# Designing a mini-binder against a bacterial heme oxygenase, one mutant at a time

The target is heme oxygenase from Novosphingobium, a member of the enzyme family that breaks down heme. Every structure and every outcome below is computed, not measured in a laboratory.

Target sequence: MASRPQFDQGTGSTKPARFLLRDSTRADHDRVDAAFSRFALDTVEGYADFLCAQYLAHREVESWLALADLPAEFRLADRTPLIAADLADLGRPLPAQGLPSPMPSSAGFAVCAGVLYCLAGSSFGAQVLIQRLPHDAPARFLAQPLPAGYWQRLVVSLETIARQGALPATLAAARRTFALFATSAERVVRKGASE

The starting design is a small helical protein of 86 residues.

Starting binder: PPIFFFFFPDDKEALKIAIMLVEKLMKNGVSESRKKIALKFLIRYLEFAAENNDKKSDEFKKIAKKAKDGKVTEEDLKKLLKELDE

The two are predicted to dock like this:
């Protein structure tokens, strides 16, 4: 019987992994929100600037995720082509500058989950932002709800990651992803998208 | 005001927001494009709620079908909001 471990995971006083991530990244989230709040979404110019910032960040993240060995149920459709199409409709050229990749060249699922956590949260936020847009503005990027059940699958995976002791890697990846979005927005605000 | 770009609601909050947005757009006569987008979000969150609430699964599926058919009403939305507050 020595080969049959008994698993006592303790009492249920532990915060769920998704709320631990949310609470641990609150400052990172606030930086992103502050940076993106500078864009006047109810104007064509402000919305185009917003989309430029989104394009810069999504291009880097999605290029990195394309190299990851993700199960099919965790793949999200690329948003970069949608942002590009919306910018084209607004007559705005794509931003020329790149940003450094925030992630290592190879990574396990715990790292990917931190990136996906941020992308999933941005999809929830998108439905709120659509109301602020100019009348009949192109909204291909923002009009993309998560696939059915995606958030629940991710939340379940975060609990597994936490039990495996890998949640610090997920947290670090989420923080890097938030920082990439904040930096993208801050750069566009500072330059006025003139370069 | 804050942009809430990274917004992490629980499932109940996400569905409430989607219902309120569709209700608002039905009253205000905005473009069919905006209404269609809001309905897309509402349908997705109703489908998710149906997967996670055995007692109300049939009701959520019924309203999601009505939304897909363009037949959802303000009465349907008000009823859903009331039930989510229970």
């Amino acid at each position: 019987m020595a080969s049959r471990p008994q698993f006592d995971q303790g009492t249920g006083s532990t915060k769920p992994a998704r709320f631990l991530l949310r609470d641990s990244t609150r400052a990172d989230h606030d930086r992103v929100d502050a940076a993106f709040s500078r864009f006047a979404l109810d104007t064509v110019e402000g919305y185009a600037d917003f989309l430029c910032a989104q394009y810069l960040a999504h291009r880097e993240v999605e290029s990195w995720l394309a190299l990851a060995d993700l199960p099919a149920e965790f793949r999200l459709a690329d948003r970069t082509p949608l942002i590009a199409a919306d910018l084209a409709d607004l007559g705005r050229p794509l931003p020329a500058q790149g940003l450094p990749s925030p992630m290592p060249s190879s990574a396990g699922f715990a790292v990917c989950a931190g990136v996906l956590y941020c992308l999933a949260g941005s999809s929830f936020g998108a439905q709120v932002l659509i109301q602020r847009l100019p009348h009949d503005a192109p909204a291909r990027f923002l009009a993309q709800p998560l696939p059915a059940g995606y958030w629940q699958r991710l939340v379940v995976s975060l609990e597994t990651i936490a039990r495996q002791g890998a949640l610090p890697a997920t947290l670090a990846a989420a923080r890097r992803t938030f920082a990439l979005f904040a930096t993208s927005a801050e750069r566009v605000v500072r330059k006025g998208a003139s370069e | 005001p804050p942009i809430f770009f990274f917004f992490f609601p629980d499932d109940k909050e996400a569905l409430k927001i989607a219902i309120m947005l569709v209700e608002k757009l039905m009253k205000n006569g905005v473009s069919e494009s905006r209404k269609k987008i809001a309905l897309k979000f509402l349908i997705r969150y109703l489908e998710f709620a149906a997967e996670n609430n055995d007692k109300k699964s049939d009701e959520f599926k019924k309203i999601a079908k009505k939304a897909k058919d363009g037949k959802v009403t303000e009465e349907d939305l008000k009823k859903l909001l009331k039930e989510l507050d229970e």

In the predicted complex, the binder touches the target in two ways. Its phenylalanine-rich front loop, residues 3 to 8, lies among target helices. I3 packs on F36, S37, L41 and L129, F5 reaches F50 and Q54, and F6 sits between H29, V32 and F178. The binder's second helix runs along a target loop, residues 133 to 148, where F41 and R44 both pack on P145. The first helix adds contacts to Q127 through I17 and L21. Each mutant below is built on the best design so far, called the template.

1. The first mutant carries A18->S/S33->R. In the starting design, A18 on helix 1 only grazes the target's Q127, and S33, at the start of helix 2, has no steady partner. The mutant ranks higher than the starting design and becomes the template. S18 now hydrogen-bonds to Q127, and the R33 side chain hydrogen-bonds to the backbone of A137. Arginine's length probably lets it reach a loop that serine cannot, though the two changes are not separated.

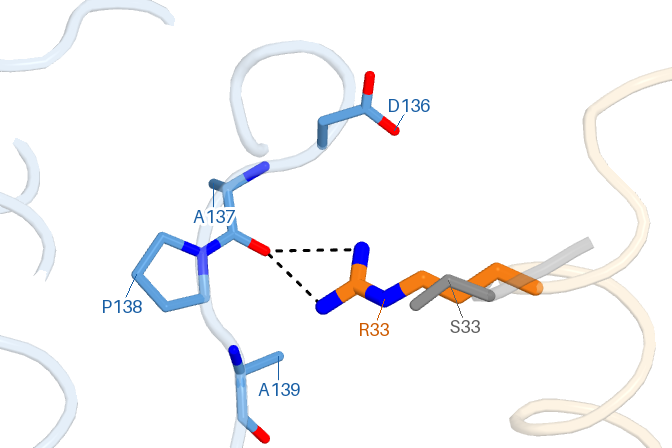
S33->R, with the old side chain in gray, the new one in orange, and target residues D136, A137, P138 and A139 in blue. In every panel, a dashed line is a polar contact in that particular model; a bond that most other predictions lack is treated as absent in the text.

2. Next come I3->L/F7->M, both in the front loop. I3 packs on target residues F36, S37, L41 and L129, and its backbone hydrogen-bonds to S37; F7 has only light contacts, among them F124 and G125. This mutant ranks about level with the template, which stays. L3 keeps all the packing but loses the backbone bond, while M7 packs on F124 and G125. Leucine is as large and greasy as isoleucine, which may be why little changes.

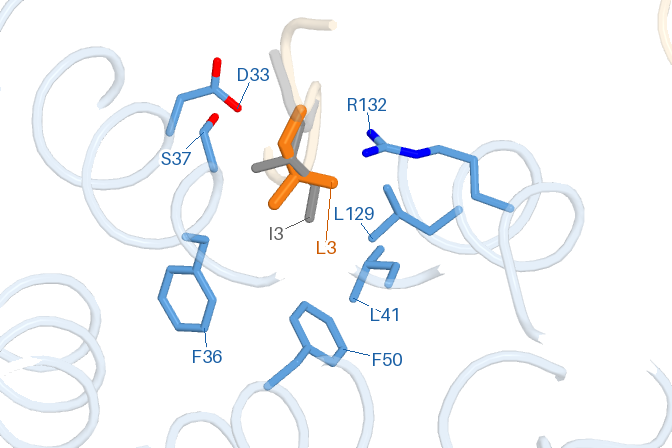
I3->L beside target residues D33, F36, S37, L41, F50, L129 and R132.

3. Position 3 changes again in I3->V/R33->H. The template's I3 has the packing just described, and its R33 holds the backbone of A137. The mutant is predicted to bind more weakly, so the template is kept. V3 only brushes D33, S37, L129 and R132, and H33 finds no steady partner. Valine is smaller than isoleucine or leucine and probably fills this greasy spot less well, but the lost arginine contact may also count.

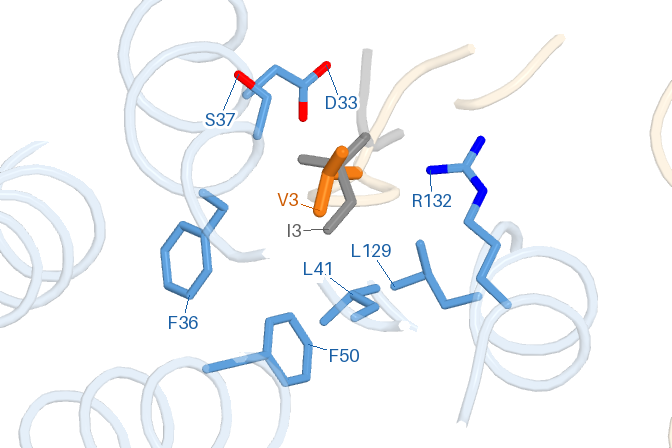
I3->V beside target residues D33, F36, S37, L41, F50, L129 and R132.

4. On helix 2, the changes are F41->Y/E51->M. F41 packs on the target's A126, Q127, A143 and P145, whereas E51 makes slight contact with G149 and Q152. No real difference in rank follows, and the template stands. Y41 gives up A126 but keeps the other three, and its side chain adds a hydrogen bond to the backbone of L142. Tyrosine retains the aromatic ring, which likely preserves most of the packing. M51 still only grazes G149.

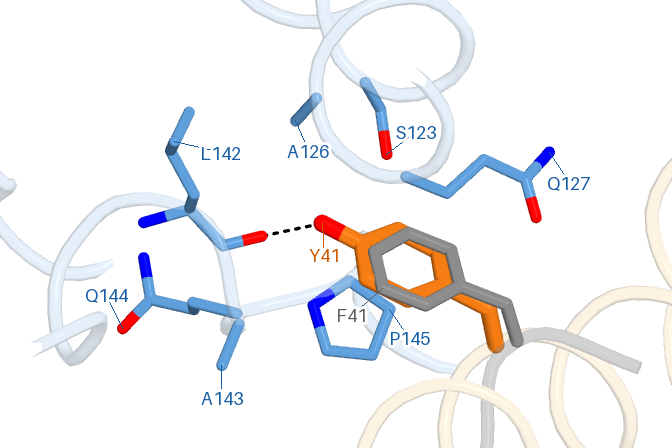
F41->Y beside target residues S123, A126, Q127, L142, A143, Q144 and P145.

5. This mutant combines L21->P/Y45->F. L21, on helix 1, packs on Q127 and Q131 of the target; Y45, on helix 2, packs on F124. It ranks worse than the template and is set aside. P21 keeps Q131 but loses Q127, while F45 still packs on F124. Proline tends to disturb a helix, so L21->P is the more likely source of the harm, though the pair was not split.

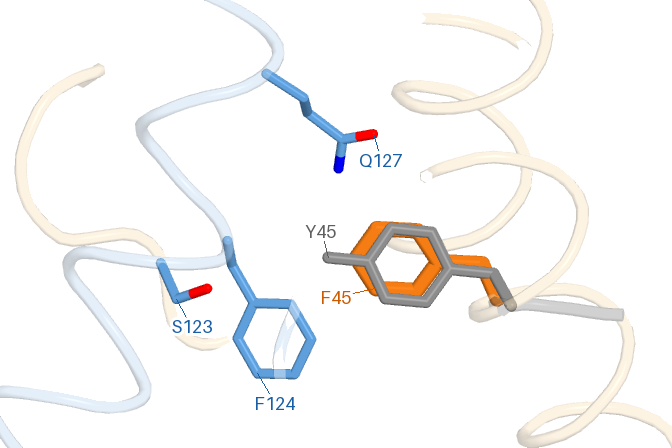
Y45->F beside target residues S123, F124 and Q127.

6. Here the changes are A14->V/R34->Q. A14 packs on the target's F124, and the R34 side chain hydrogen-bonds to the backbone of I130, Q131, L133 and P134. The pair is expected to hurt binding, and the template remains. V14 holds its contact with F124, but Q34 keeps only the bond to I130. Glutamine is shorter than arginine and has fewer hydrogen-bonding groups, a plausible reason for the loss.

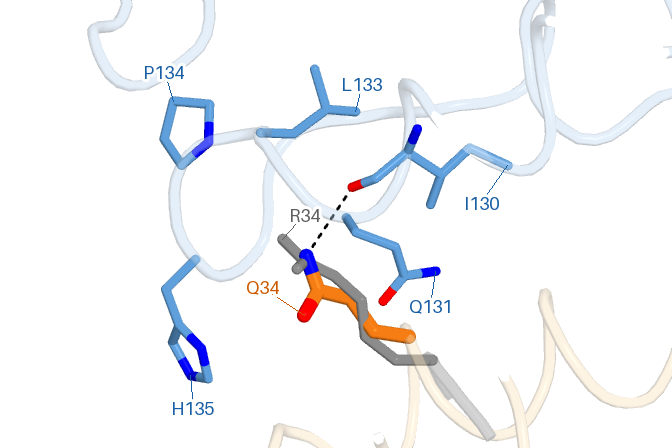
R34->Q beside target residues I130, Q131, L133, P134 and H135.

7. Now R33->Q/F41->W are tried together. The template's R33 bonds to the backbone of A137, and F41 packs on A126, Q127, A143 and P145. The mutant ranks far lower, leaving the template in place. The prediction no longer settles on a trustworthy arrangement, so the new contacts cannot be read. Tryptophan is bulkier than phenylalanine and may not fit at 41, but this pair alone cannot show that.

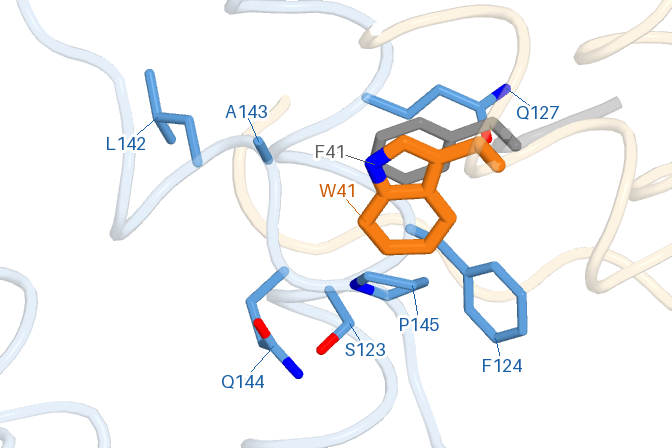
F41->W beside target residues S123, F124, Q127, L142, A143, Q144 and P145.

8. The pair D11->Y/R33->M follows. D11, at the start of helix 1, lightly touches the target's W151, and R33 bonds to the backbone of A137. In rank, mutant and template are about equal, and the template is not replaced. Neither Y11 nor M33 has a steady partner. Methionine cannot form arginine's side-chain hydrogen bond, yet the rank holds, and the contacts do not explain why.

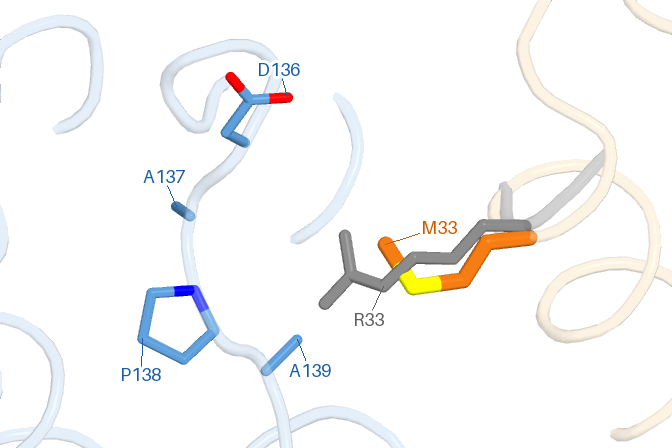
R33->M beside target residues D136, A137, P138 and A139.

9. F8->I/R44->E alters both the loop and helix 2. F8 packs on six target residues: R22, H29, Y117, C118, G121 and F178. R44 packs on P145, P147 and A148, and its side chain hydrogen-bonds to the backbone of L146. The mutant is predicted to bind more weakly than the template, which carries on. I8 merely grazes G121; E44 keeps P145 and bonds to the backbone of A148 instead. Isoleucine lacks the broad aromatic ring that probably lets F8 touch so many neighbors, though R44->E may add to the loss.

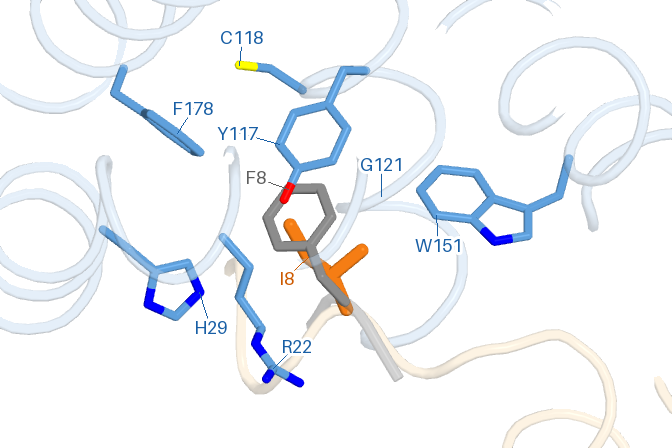
F8->I beside target residues R22, H29, Y117, C118, G121, W151 and F178.

10. This time the changes are P1->A/R33->G. P1 makes faint contact with the target's S37 and R132, and R33 again bonds to the backbone of A137. The result ranks lower, and the template is retained. A1 touches only R132, and G33 touches nothing steadily. Glycine has no side chain to reach the loop, which may account for some of the drop.

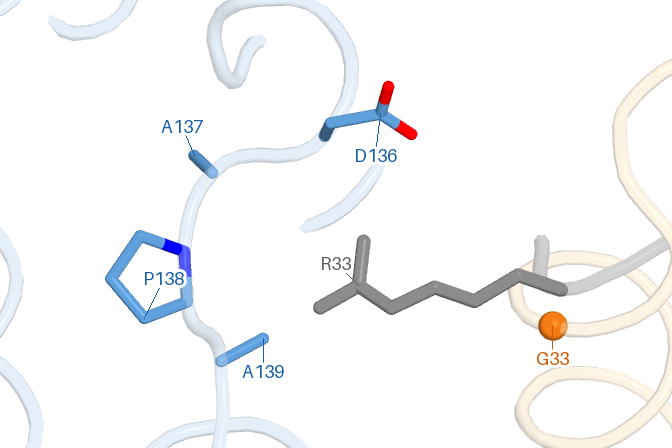
R33->G beside target residues D136, A137, P138 and A139.

11. The next mutant has F5->Y/K40->D. F5 packs on F50, Q54, S122 and F181 of the target, with a backbone hydrogen bond to D33. The K40 side chain bonds to the backbone of A143 and packs on P145. Predicted binding is far weaker, so the template stays. No dependable pose emerges, and the new contacts are unknown. Aspartate is shorter than lysine and opposite in charge, so K40->D could be to blame, as could the hydroxyl added at 5.

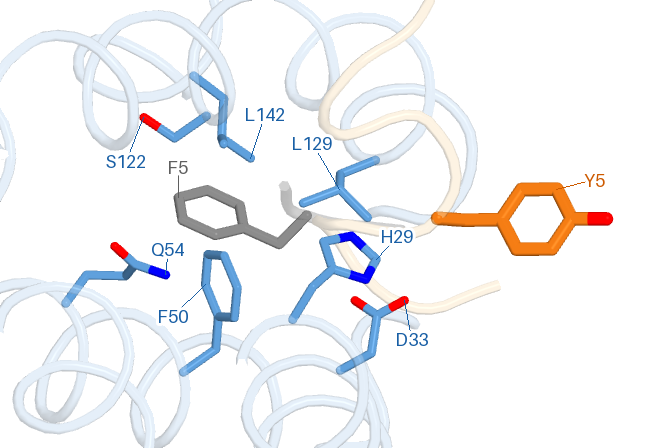
F5->Y, with the mutant laid onto the earlier design's pose, beside target residues H29, D33, F50, Q54, S122, L129 and L142.

12. In F6->Y/R44->P, F6 begins with packing on H29, V32, C118, S122, F178 and F181 and a backbone hydrogen bond to H29. R44 has its proline-rich contacts and its bond to the backbone of L146. The mutant ranks worse, and the template is unchanged. Y6 loses only C118, whereas P44 just brushes P145 and L146. Proline lacks arginine's long, hydrogen-bonding side chain, so position 44 probably accounts for much of the loss.

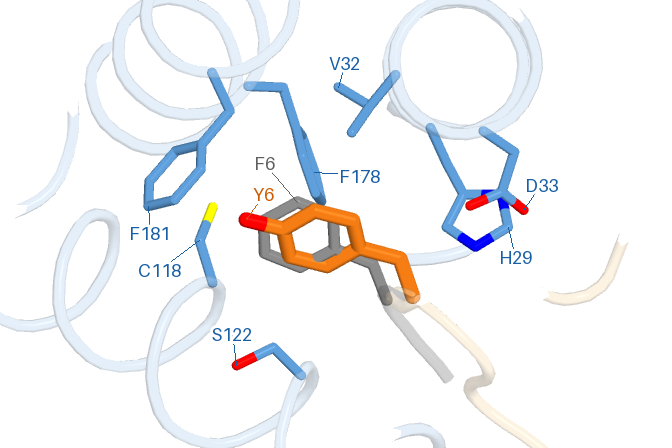
F6->Y beside target residues H29, V32, D33, C118, S122, F178 and F181.

13. Y45->F returns, now with E51->D. Y45 packs on the target's F124, and E51 lightly touches G149 and Q152. This mutant is predicted to bind more tightly and becomes the new template. F45 packs on both F124 and Q127, and D51 now packs on Q152. Phenylalanine is greasier than tyrosine, which may suit the contact with F124, but E51->D could share the credit.

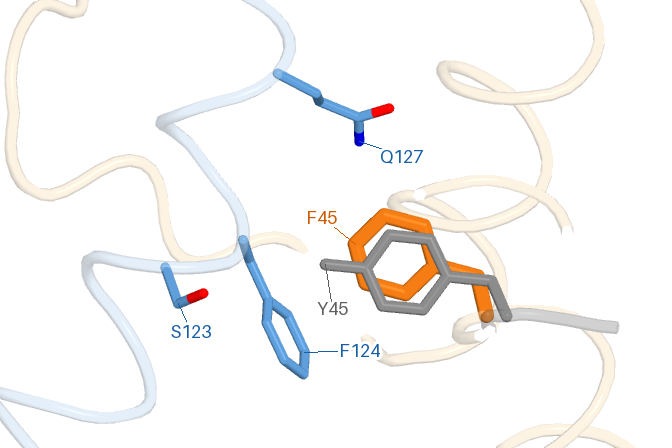
Y45->F beside target residues S123, F124 and Q127.

14. With the new template, the changes are R33->F/F41->W. R33 still bonds to the backbone of A137, and F41 packs on A126, Q127, I130, A143 and P145. The mutant ranks far worse, and the template holds. Once more the predicted pose cannot be trusted. Tryptophan at 41 is common to both collapses of this kind, so its bulk is a reasonable suspect, but R33 was altered each time too.

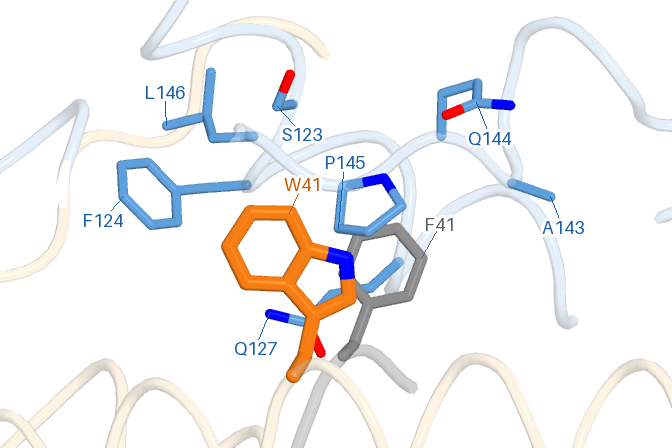
F41->W beside target residues S123, F124, Q127, A143, Q144, P145 and L146.

15. F5->D/L21->S makes two greasy positions polar. F5 packs on the target's V32, Q54, S122 and F181; L21 packs on Q127 and Q131. The changes are expected to hurt binding badly, and the template is kept. D5 only grazes R26 and H29, S21 barely meets its old partners, and neighboring F6 loses its contacts with H29 and F178. A charged aspartate is a poor match for the greasy surroundings of F5, a likely cause of much of the damage.

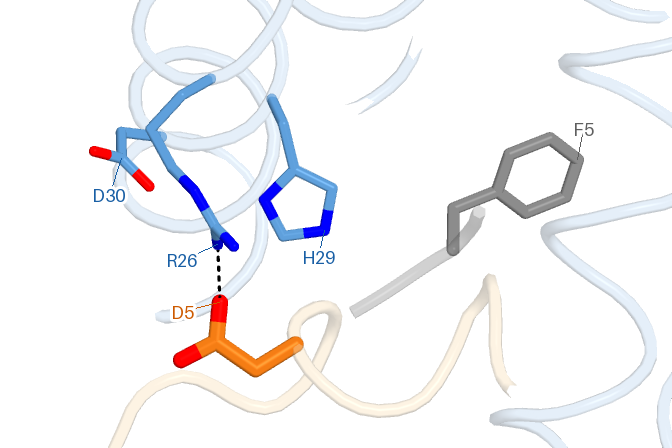
F5->D, with the old binder laid onto the new pose, beside target residues R26, H29 and D30.

16. The pair F7->M/F48->I comes next. F7 packs on G125 and V128 of the target, and F48 on F124, L146 and W151. The mutant ranks better than the template and takes its place. M7 packs on F124 and G125, while I48 keeps only W151. The contacts do not clearly explain the gain: M7 made the same ones earlier, beside I3->L, without any improvement.

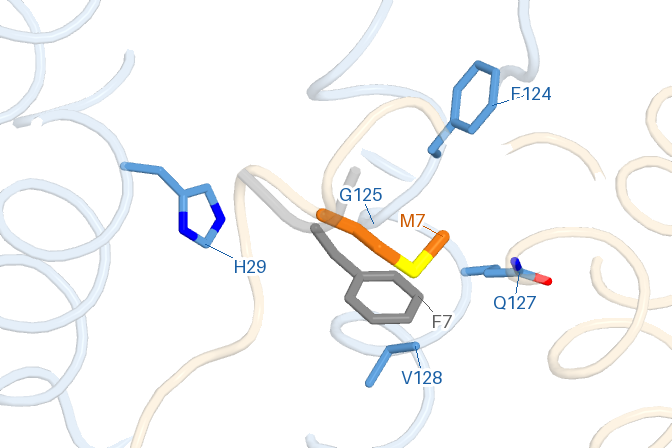
F7->M beside target residues H29, F124, G125, Q127 and V128.

17. Finally, L21->I/D85->K. L21 packs on the target's Q127 and Q131; D85, near the binder's far end, has no steady partner. The mutant ranks about the same, so the template is unchanged. I21 keeps both contacts, and K85 makes none. Leucine and isoleucine are alike in size and greasiness, which fits the even result.

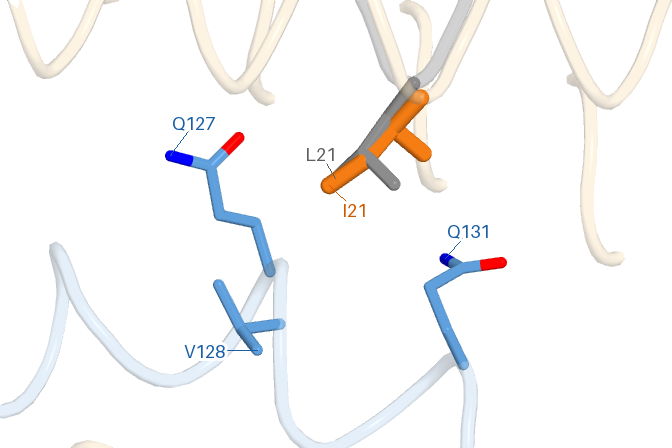
L21->I beside target residues Q127, V128 and Q131.

The best design overall is therefore the F7->M/F48->I mutant, which ranks far better than the starting design. It differs from it by F7->M, A18->S, S33->R, Y45->F, F48->I and E51->D.

Final binder: PPIFFFMFPDDKEALKISIMLVEKLMKNGVSERRKKIALKFLIRFLEIAADNNDKKSDEFKKIAKKAKDGKVTEEDLKKLLKELDE

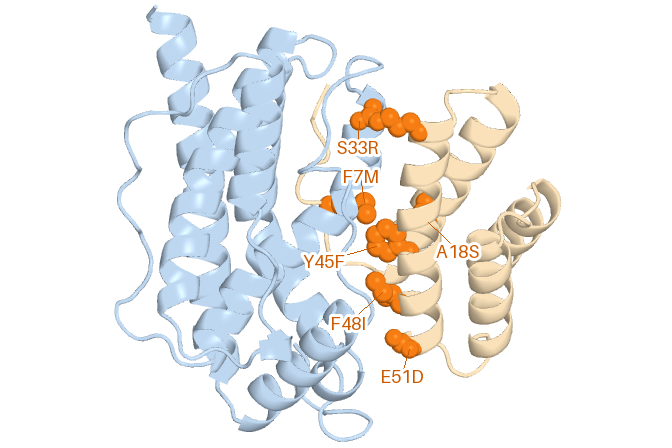
The whole final complex, with the target in pale blue, the binder in pale orange, and the side chains that differ from the start as orange spheres.

What does this target want from a binder? The predictions favor a greasy front loop. Position 3 suits isoleucine or leucine, while smaller valine does worse. Positions 5, 6 and 8 are best left as phenylalanine, and a charge at 5 looks especially harmful. Position 7 accepts methionine. On helix 1, position 21 wants leucine or isoleucine, not proline or serine.

Helix 2 needs long side chains that can hydrogen-bond to the backbone of the target's loop: arginine at 34 and 44, and lysine at 40. Arginine at 33 also appears useful, though methionine there cost little. Position 41 takes phenylalanine or tyrosine, but tryptophan is best avoided. Phenylalanine at 45 and isoleucine at 48 both belong to the final design. Most of these changes were tested in pairs, so each lesson about a single position remains a predicted tendency, not a proven rule.